Our target was a bacterial ClpX-type ZB domain-containing protein, with this sequence: MKNSNAKESNVITQTDWRLQGQDWLREELLRYERYAPVRHGSEHDHCEFCWVPFRSREVPGTVREGYVTQDRRWICDTCYEDFKLMFEWILET

We started from this antibody Fv, with VH and VL each numbered sequentially: VH: EVQLVQSGAEVKKPGASVKVSCKASGYISPDDYFHWVRQAPGQGLEWIGYIINRNGVTTYRRKFQGRVTMTADTSTSTVYMELSSLRSEDTAVYYCARSHDRYPVNRFDYWGQGTLVTVSS VL: DVQVTQSPSSLSASVGDRVTITCRSSQSLEDSRFPIFMSWYLHKPGKAPQLLIYELFFRASGVPDRFSGSGSGTDFTLTISSLQPEDFATYYCQQMFEGRLTFGQGTKVEIK

Folding the sequences together gives this model.
């Protein structure tokens, strides 16, 4: 279920600056993928929580793979591990 | 393209409140961030805070905590900033600005035209 | 809140000069878990500010390659390699740390 209704948003935002009420990410089905931009020549995408940039090339300060939603929102390894229980993500194999 | 159109200039007395609006149009995500920034005469830019349009979650700069309230009306794509207990040093041009929900929150790619708020007795 | 202080507050330069503007934060912006969020804006009288650099060193769309950003820790720099007539403006750094943002005081770049 992918619903933008705010449930538990106060709990989500209480203790960590990365938690900014991203209720639309709750219970998302995630795939682990090597980053590839959706558009040709796109700059990069960002983690939905900490905004670390995803790039397909090795660039200092960026990541090359992570978790992605069906509508192509990206979550880095650090934020996945930190928030996976809170957001009840389902990992697709 | 995105366009942000703000409400008109305001003249207020000390101790009053002001509420400035910012109407967004164009390619706007419900999850975009809308920031408020002010510039007092002869001074630099000062960030006040942001609101996420869809869910109304806010973050305020600590110096404004308790005096500022930001709200959003998703049906009209309009965000509001209300500043209370006005003083003469609150005289400034107030800008709204947008951060796309897919980019870092400090990347303001579109700005409103600004709203002059004058606080005088 | 993290504060940022720009220097110089103003400078005079000629077309073709290399211009360097610095921004110092009140505490390190480094955290090994997260990137450094430093942006630079250009502001001309009567116009809204314009984004130049985001995420420390990326140029915004349409920004010429004479603009570059760099830095680490508490010290950050905007460089204009060859100043052009359209570059005379006030420049602001802007940082984000733990979800809160602060602008520097501004640096006015004037024609000599």
């Amino acid at each position: 279920m992918k619903n933008s209704n705010a449930k538990e948003s106060n709990v989500i935002t209480q203790t960590d600056w990365r938690l900014q009420g991203q209720d639309w990410l709750r219970e998302e089905l995630l795939r682990y993928e090597r980053y590839a931009p959706v558009r040709h020549g796109s700059e990069h995408d960002h983690c939905e929580f900490c905004w670390v940039p995803f790039r397909s090339r090795e660039v200092p300060g960026t990541v090359r793979e992570g978790y992605v939603t069906q509508d192509r929102r990206w979550i880095c390894d650090t934020c996945y591990e930190d928030f996976k229980l809170m957001f009840e993500w389902i990992l697709e194999t | 393209e995105v366009q942000l159109v703000q409400s008109g200039a305001e003249v207020k007395k000390p101790g009053a409140s002001v509420k400035v609006s910012c109407k967004a149009s164009g390619y706007i995500s419900p999850d975009d961030y809308f920031h408020w920034v002010r510039q007092a005469p002869g001074q630099g830019l000062e960030w006040i805070g942001y609101i996420i349009n869809r869910n109304g979650v806010t973050t305020y700069r600590r110096k404004f905590q308790g005096r500022v309230t930001m709200t959003a009306d998703t049906s009209t794509s309009t965000v509001y900033m209300e500043l209370s207990s006005l003083r003469s040093e609150d005289t400034a041009v107030y800008y709204c600005a947008r951060s796309h929900d897919r980019y870092p929150v400090n990347r303001f790619d579109y700005w409103g035209q600004g709203t002059l708020v004058t606080v005088s007795s | 809140d993290v504060q940022v202080t720009q220097s110089p507050s103003s400078l005079s330069a000629s077309v073709g000069d290399r211009v360097t503007i610095t921004c110092r934060s009140s505490q390190s912006l480094e955290d090994s878990r997260f990137p450094i969020f430093m942006s630079w804006y250009l502001h001309k009288p009567g116009k809204a500010p314009q984004l130049l650099i985001y995420e420390l060193f990326f140029r915004a769309s349409g920004v010429p390659d004479r603009f570059s950003g760099s830095g680490s820790g508490t010290d950050f720099t905007l460089t204009i390699s060859s100043l052009q007539p359209e570059d005379f403006a006030t420049y602001y750094c802007q940082q984000m740390f733990e979800g809160r943002l602060t602008f520097g005081q501004g640096t006015k770049v004037e024609i000599k």

Every structure you will meet was computed, and every verdict on binding came from a prediction about the interface, not a measurement.

## Mutant 1: VH V57I

We began with VH V57I, which was predicted to be neutral. In CDR-H2, the valine had only grazed target Q20 and G21, while isoleucine, one carbon larger, settled against Q20. That extra contact brought no clear advantage, so the starting design remained the parent sequence.

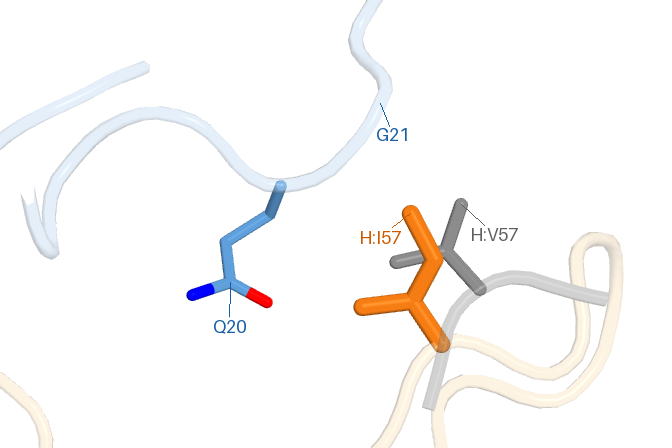
VH V57I beside target Q20 and G21, with the old side chain in gray, the new one in orange and the target's residues in blue. Dashes in these pictures mark polar contacts in a single prediction; a bond that most other predictions lack is treated as absent in the text.

## Mutant 2: VH P104G

With VH P104G, the modelled interaction got much stronger. This CDR-H3 proline had rested on target H46 and W51, both in strands, whereas glycine hardly reached H46. Elsewhere, VH N55 and V57 gained contacts with target Q20, though VH D31 and R102 lost some of theirs.

The contacts alone did not explain so large a gain. Perhaps trading a rigid ring for a flexible backbone let the loop sit with less strain. This mutant became the parent sequence.

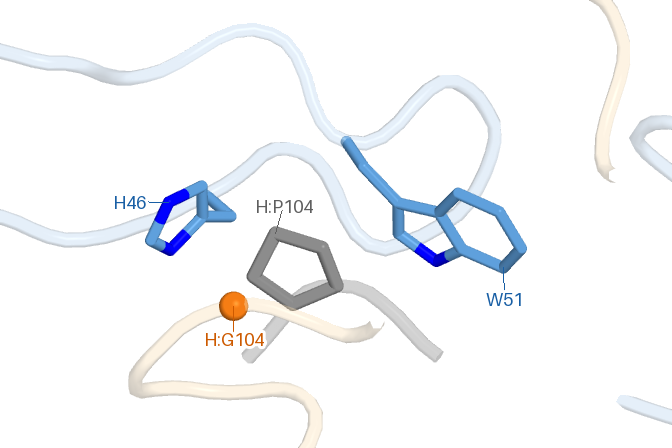
VH P104G with target H46 and W51.

## Mutant 3: VH R102S + VH V105G

The calculation disfavored VH R102S + VH V105G, both in CDR-H3. Serine kept the backbone hydrogen bond to target H46 and removed a positive charge near target R73. Glycine, however, gave up most of the valine's contact with target W51. That looked the likelier cost, although the pair alone could not tell us, and neither edit was kept.

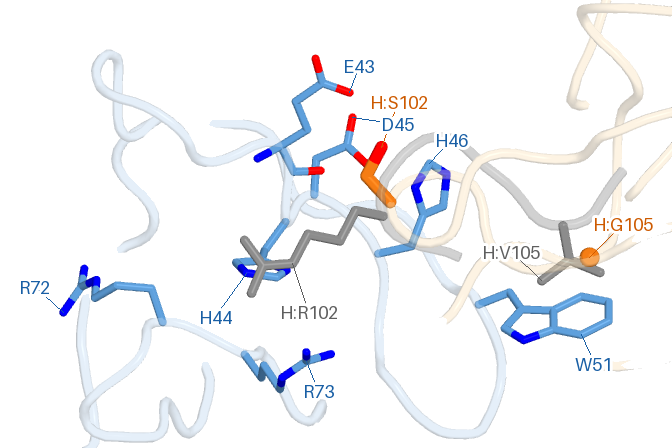
VH R102S + VH V105G among target residues including H46, W51 and R73.

## Mutant 4: VH V105G

On its own, VH V105G was also predicted to be deleterious. The valine's packing against target W51 again all but vanished, and new contacts to that tryptophan from VH Y33 and N106 apparently could not compensate. So this edit needed no partner to do harm, probably because the broad indole ring benefited from nonpolar cover.

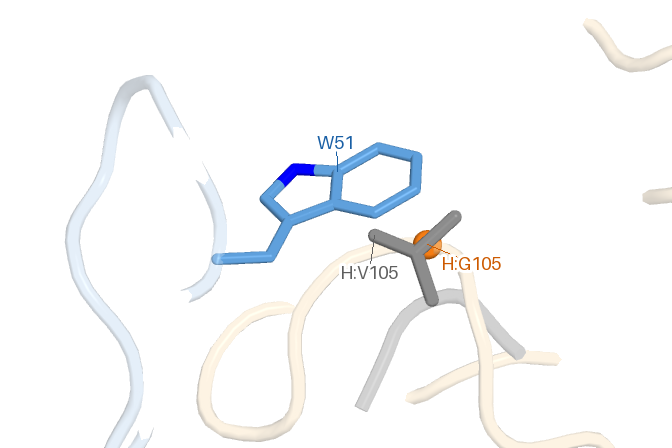
VH V105G next to target W51.

## Mutant 5: VL M96Y + VL E98F

Over in CDR-L3, VL M96Y + VL E98F made the modelled interaction much weaker. Methionine had lain against target W51 and glutamate against target W17. Now tyrosine touched both tryptophans and phenylalanine stayed on W17, while VL Y54 lost target H44.

You might expect aromatic rings to suit tryptophans. Their bulk may instead have disturbed the fit, but we could not assign the loss to either edit.

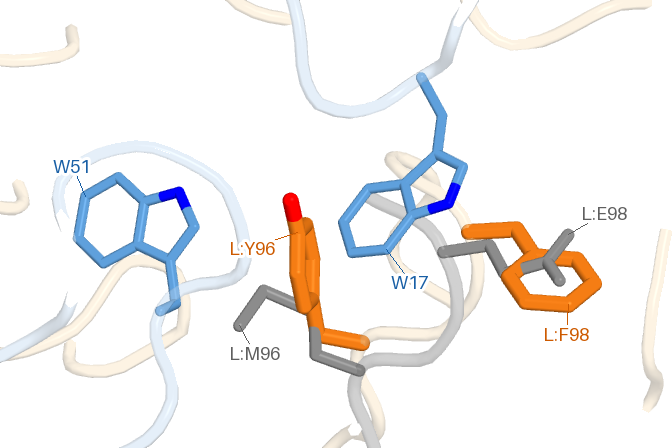
VL M96Y + VL E98F with target W17 and W51.

## Mutant 6: VH Y103R

VH Y103R left predicted binding about where it was. Tyrosine at this CDR-H3 position had merely brushed target H44 and H46, and arginine did the same. A side chain so lightly engaged could presumably change its chemistry at little cost. The parent sequence kept its tyrosine.

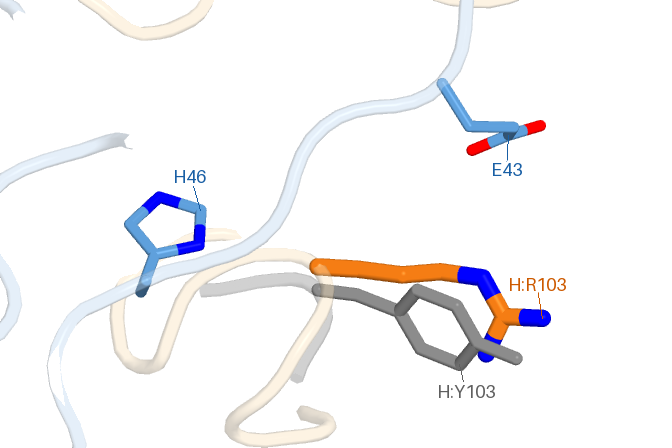
VH Y103R near target E43 and H46.

## Mutant 7: VH V105A

Next came VH V105A, and it was disfavored by the calculation. Unlike glycine, alanine still sat against target W51, yet it too fell short of valine. Together, the two substitutions suggested that simply reaching the ring was not enough, and that valine's larger, branched surface mattered.

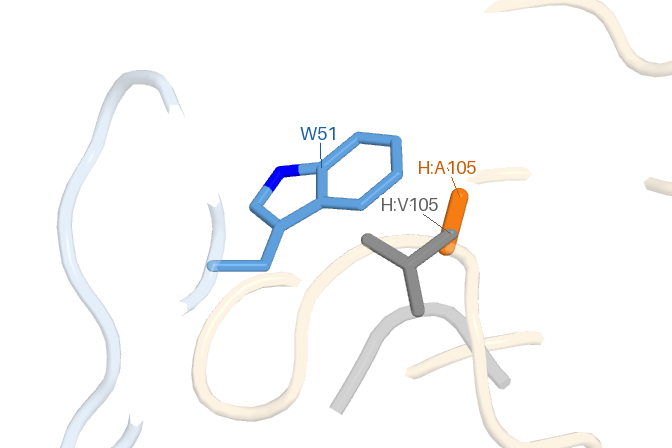
VH V105A alongside target W51.

## Mutant 8: VH R54V + VH N55Y

In CDR-H2, VH R54V + VH N55Y was predicted to be strongly deleterious. Arginine had leaned on target W24, in a helix, despite the nearby positive charge of target R73; valine made no lasting contact. Asparagine had hydrogen-bonded to the backbone of target Q20 and G21, and tyrosine exchanged those bonds for packing and a hydrogen bond with W24.

Letting go of that target loop was a plausible cost, though the missing arginine could have contributed too.

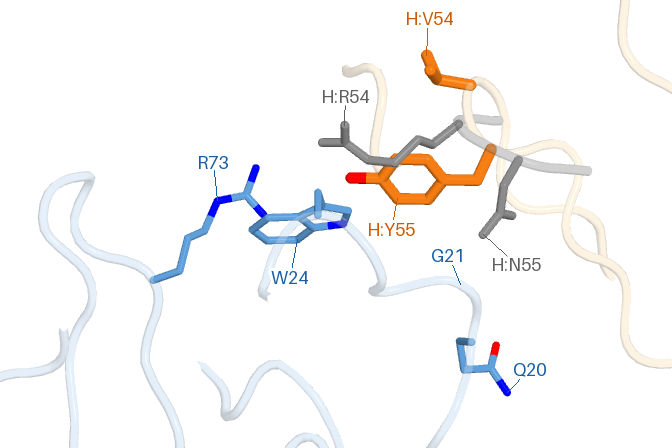
VH R54V + VH N55Y with target Q20, G21, W24 and R73.

## Mutant 9: VH R102E + VL F37Y

The modelled interaction weakened sharply with VH R102E + VL F37Y. Glutamate kept the backbone bond to target H46 and added a hydrogen bond to target S42. But where arginine had faced a like charge in target R73, glutamate met one in target D45.

In CDR-L1, tyrosine stayed on target W51, lost the packing on P53, and hydrogen-bonded to the backbone of target C50 and V52. Either charge repulsion or an awkwardly placed hydroxyl might have outweighed the new bonds.

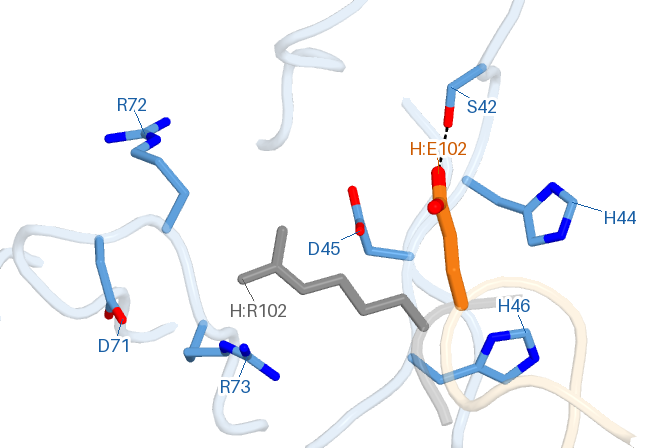
VH R102E among target residues including S42, D45, H46 and R73.

## Mutant 10: VH N55L

VH N55L was heavily disfavored by the calculation. Leucine, close to asparagine in size but lacking its amide, touched target G21 without making the hydrogen bonds to the Q20 and G21 backbone. Neighboring VH R54 also came off target W24. Since tyrosine had lost the same bonds, we could infer that this spot needed a compact polar group.

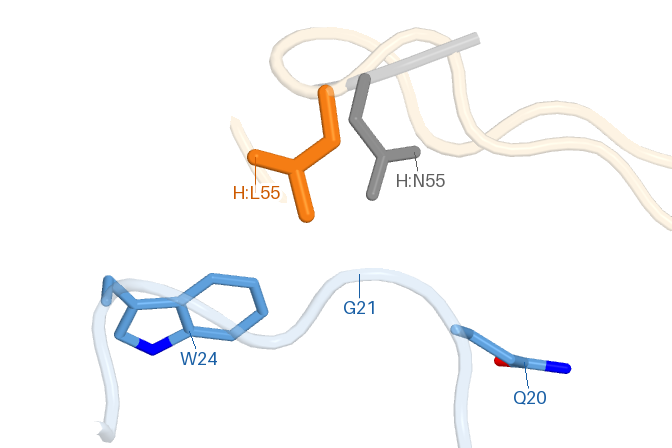
VH N55L beside target Q20, G21 and W24.

## Mutant 11: VH Y50L + VL R33G

For VH Y50L + VL R33G, the prediction was a weaker interaction. The CDR-H2 tyrosine had hydrogen-bonded to target Q20 and pressed against W51, and leucine did neither. The CDR-L1 arginine had only skimmed target T78, a contact that glycine lost. That pointed toward the tyrosine as the greater loss, but neither edit was tried alone.

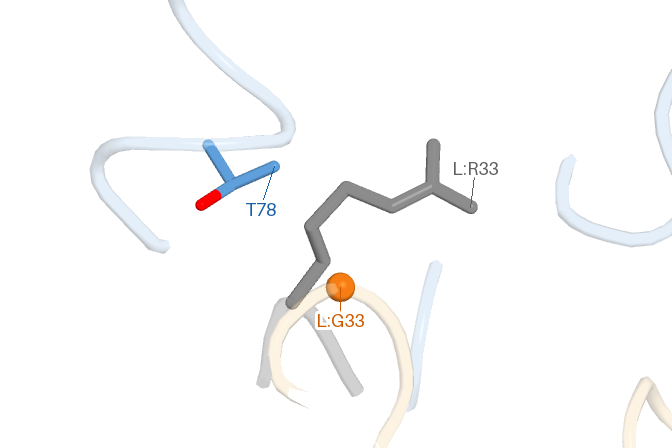
VL R33G near target T78.

## Mutant 12: VH Y33S

VH Y33S, in CDR-H1, was predicted to be highly deleterious. Tyrosine had packed against target W51, while serine held no steady contact. The antibody also shifted on the target, and VH R102 lost its backbone bond to target H46. The large side chain therefore seemed to help seat the whole binder.

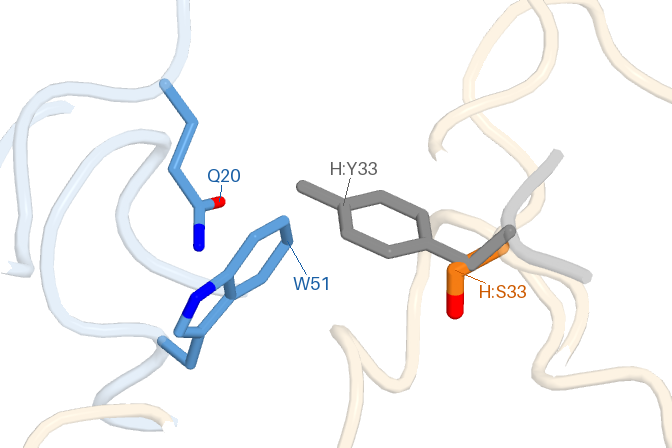
VH Y33S with target Q20 and W51.

## Mutant 13: VL E55L + VL E98A

The calculation strongly disfavored VL E55L + VL E98A. In CDR-L2, VL E55 had hydrogen-bonded to target H46, formed a salt bridge with target R55, and rested on H46 and P53. Leucine retained only P53. Alanine at VL 98 still touched target W17, so the lost polar bonds at VL 55 were the more likely cause, though not an isolated one.

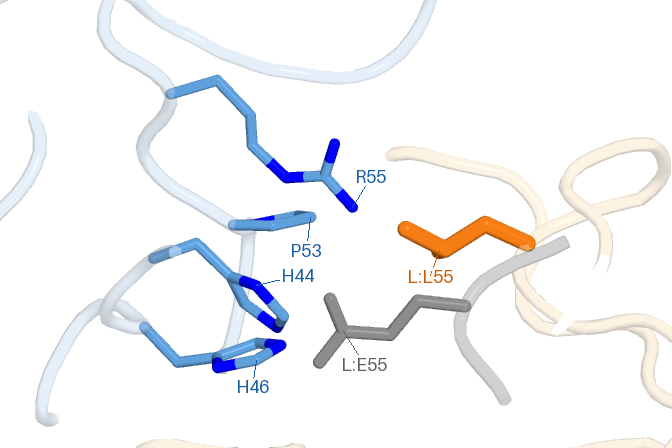
VL E55L amid target H44, H46, P53 and R55.

## Mutant 14: VL Y54R

With the framework edit VL Y54R, the modelled interaction got weaker. Tyrosine had lain against target H44, but arginine found no stable partner, and next door VL E55 lost its hydrogen bond to target H46. The ring may have served both as a contact and as a support for its neighbor.

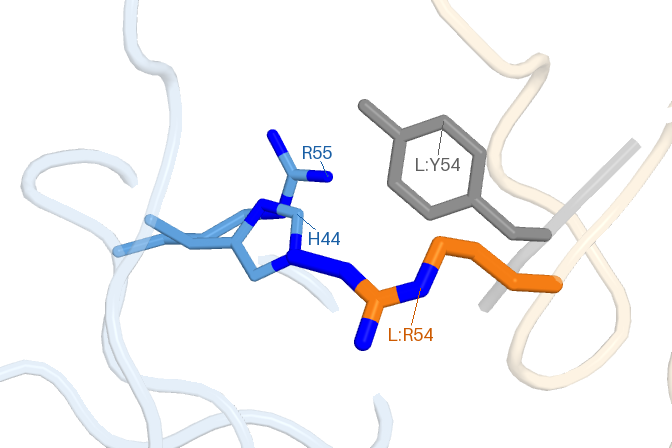
VL Y54R near target H44 and R55.

## Mutant 15: VH D101K

Back in CDR-H3, VH D101K was predicted to be beneficial. Aspartate had put a negative charge close to target E48, whereas lysine lay along that glutamate and formed a salt bridge with it. Turning repulsion into attraction probably outweighed the lysine's closeness to target R73. This edit joined VH P104G in the parent sequence.

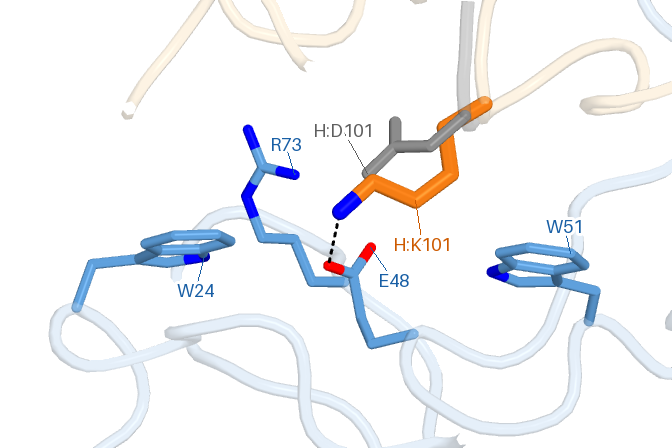
VH D101K with target W24, E48, W51 and R73.

## Mutant 16: VH Y33F + VL L101F

VH Y33F + VL L101F was favored by the calculation, and both edits were carried forward. Phenylalanine at VH 33 gave up a hydrogen bond to target Q20 but, unlike serine, kept a ring on target W51. In CDR-L3, neither residue at VL 101 made steady contact with the target, so any effect there was presumably indirect.

Meanwhile, VH K101 gained a hydrogen bond to the backbone of target E48, and VL E55 gained packing on target H46. The loops may have settled better, but neither edit could take the credit alone.

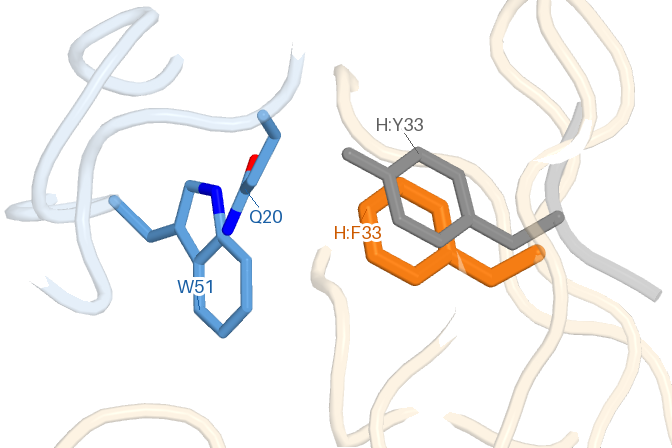
VH Y33F beside target Q20 and W51.

## The overall picture

The best design of the series carried VH Y33F + VH D101K + VH P104G + VL L101F. Its interface was modelled with confidence, and its predicted binding was far stronger than that of the start.

Its sequence was: VH: EVQLVQSGAEVKKPGASVKVSCKASGYISPDDFFHWVRQAPGQGLEWIGYIINRNGVTTYRRKFQGRVTMTADTSTSTVYMELSSLRSEDTAVYYCARSHKRYGVNRFDYWGQGTLVTVSS VL: DVQVTQSPSSLSASVGDRVTITCRSSQSLEDSRFPIFMSWYLHKPGKAPQLLIYELFFRASGVPDRFSGSGSGTDFTLTISSLQPEDFATYYCQQMFEGRFTFGQGTKVEIK

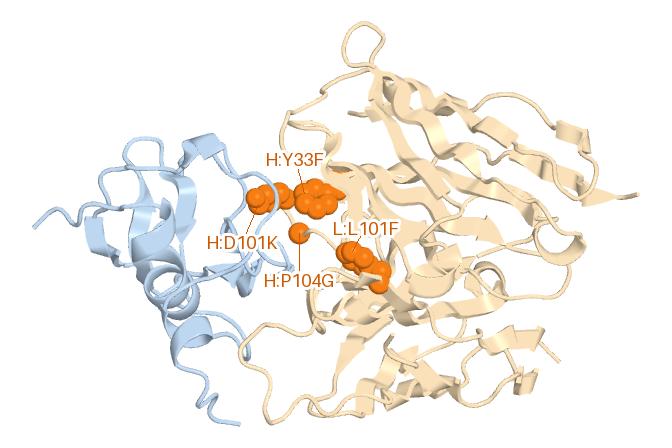
The whole final complex, with the target in pale blue, the binder in pale orange and the side chains that differ from the start as orange spheres.

So what did this target want? The predictions favored nonpolar cover around target W51, with an aromatic ring at VH 33 and valine over anything smaller at VH 105. Paired edits suggested, less firmly, keeping VH Y50, VL F37 and VL M96 there too. In CDR-H3, they preferred glycine to proline at VH 104, and lysine to aspartate at VH 101, opposite target E48.

They also favored asparagine at VH 55 for the backbone of target Q20 and G21, tyrosine at VL 54, and probably glutamate at VL 55 for target H46. What they advised against was shrinking the side chains around target W51, replacing those polar partners with hydrophobic ones, or loading both VL 96 and VL 98 with aromatic rings.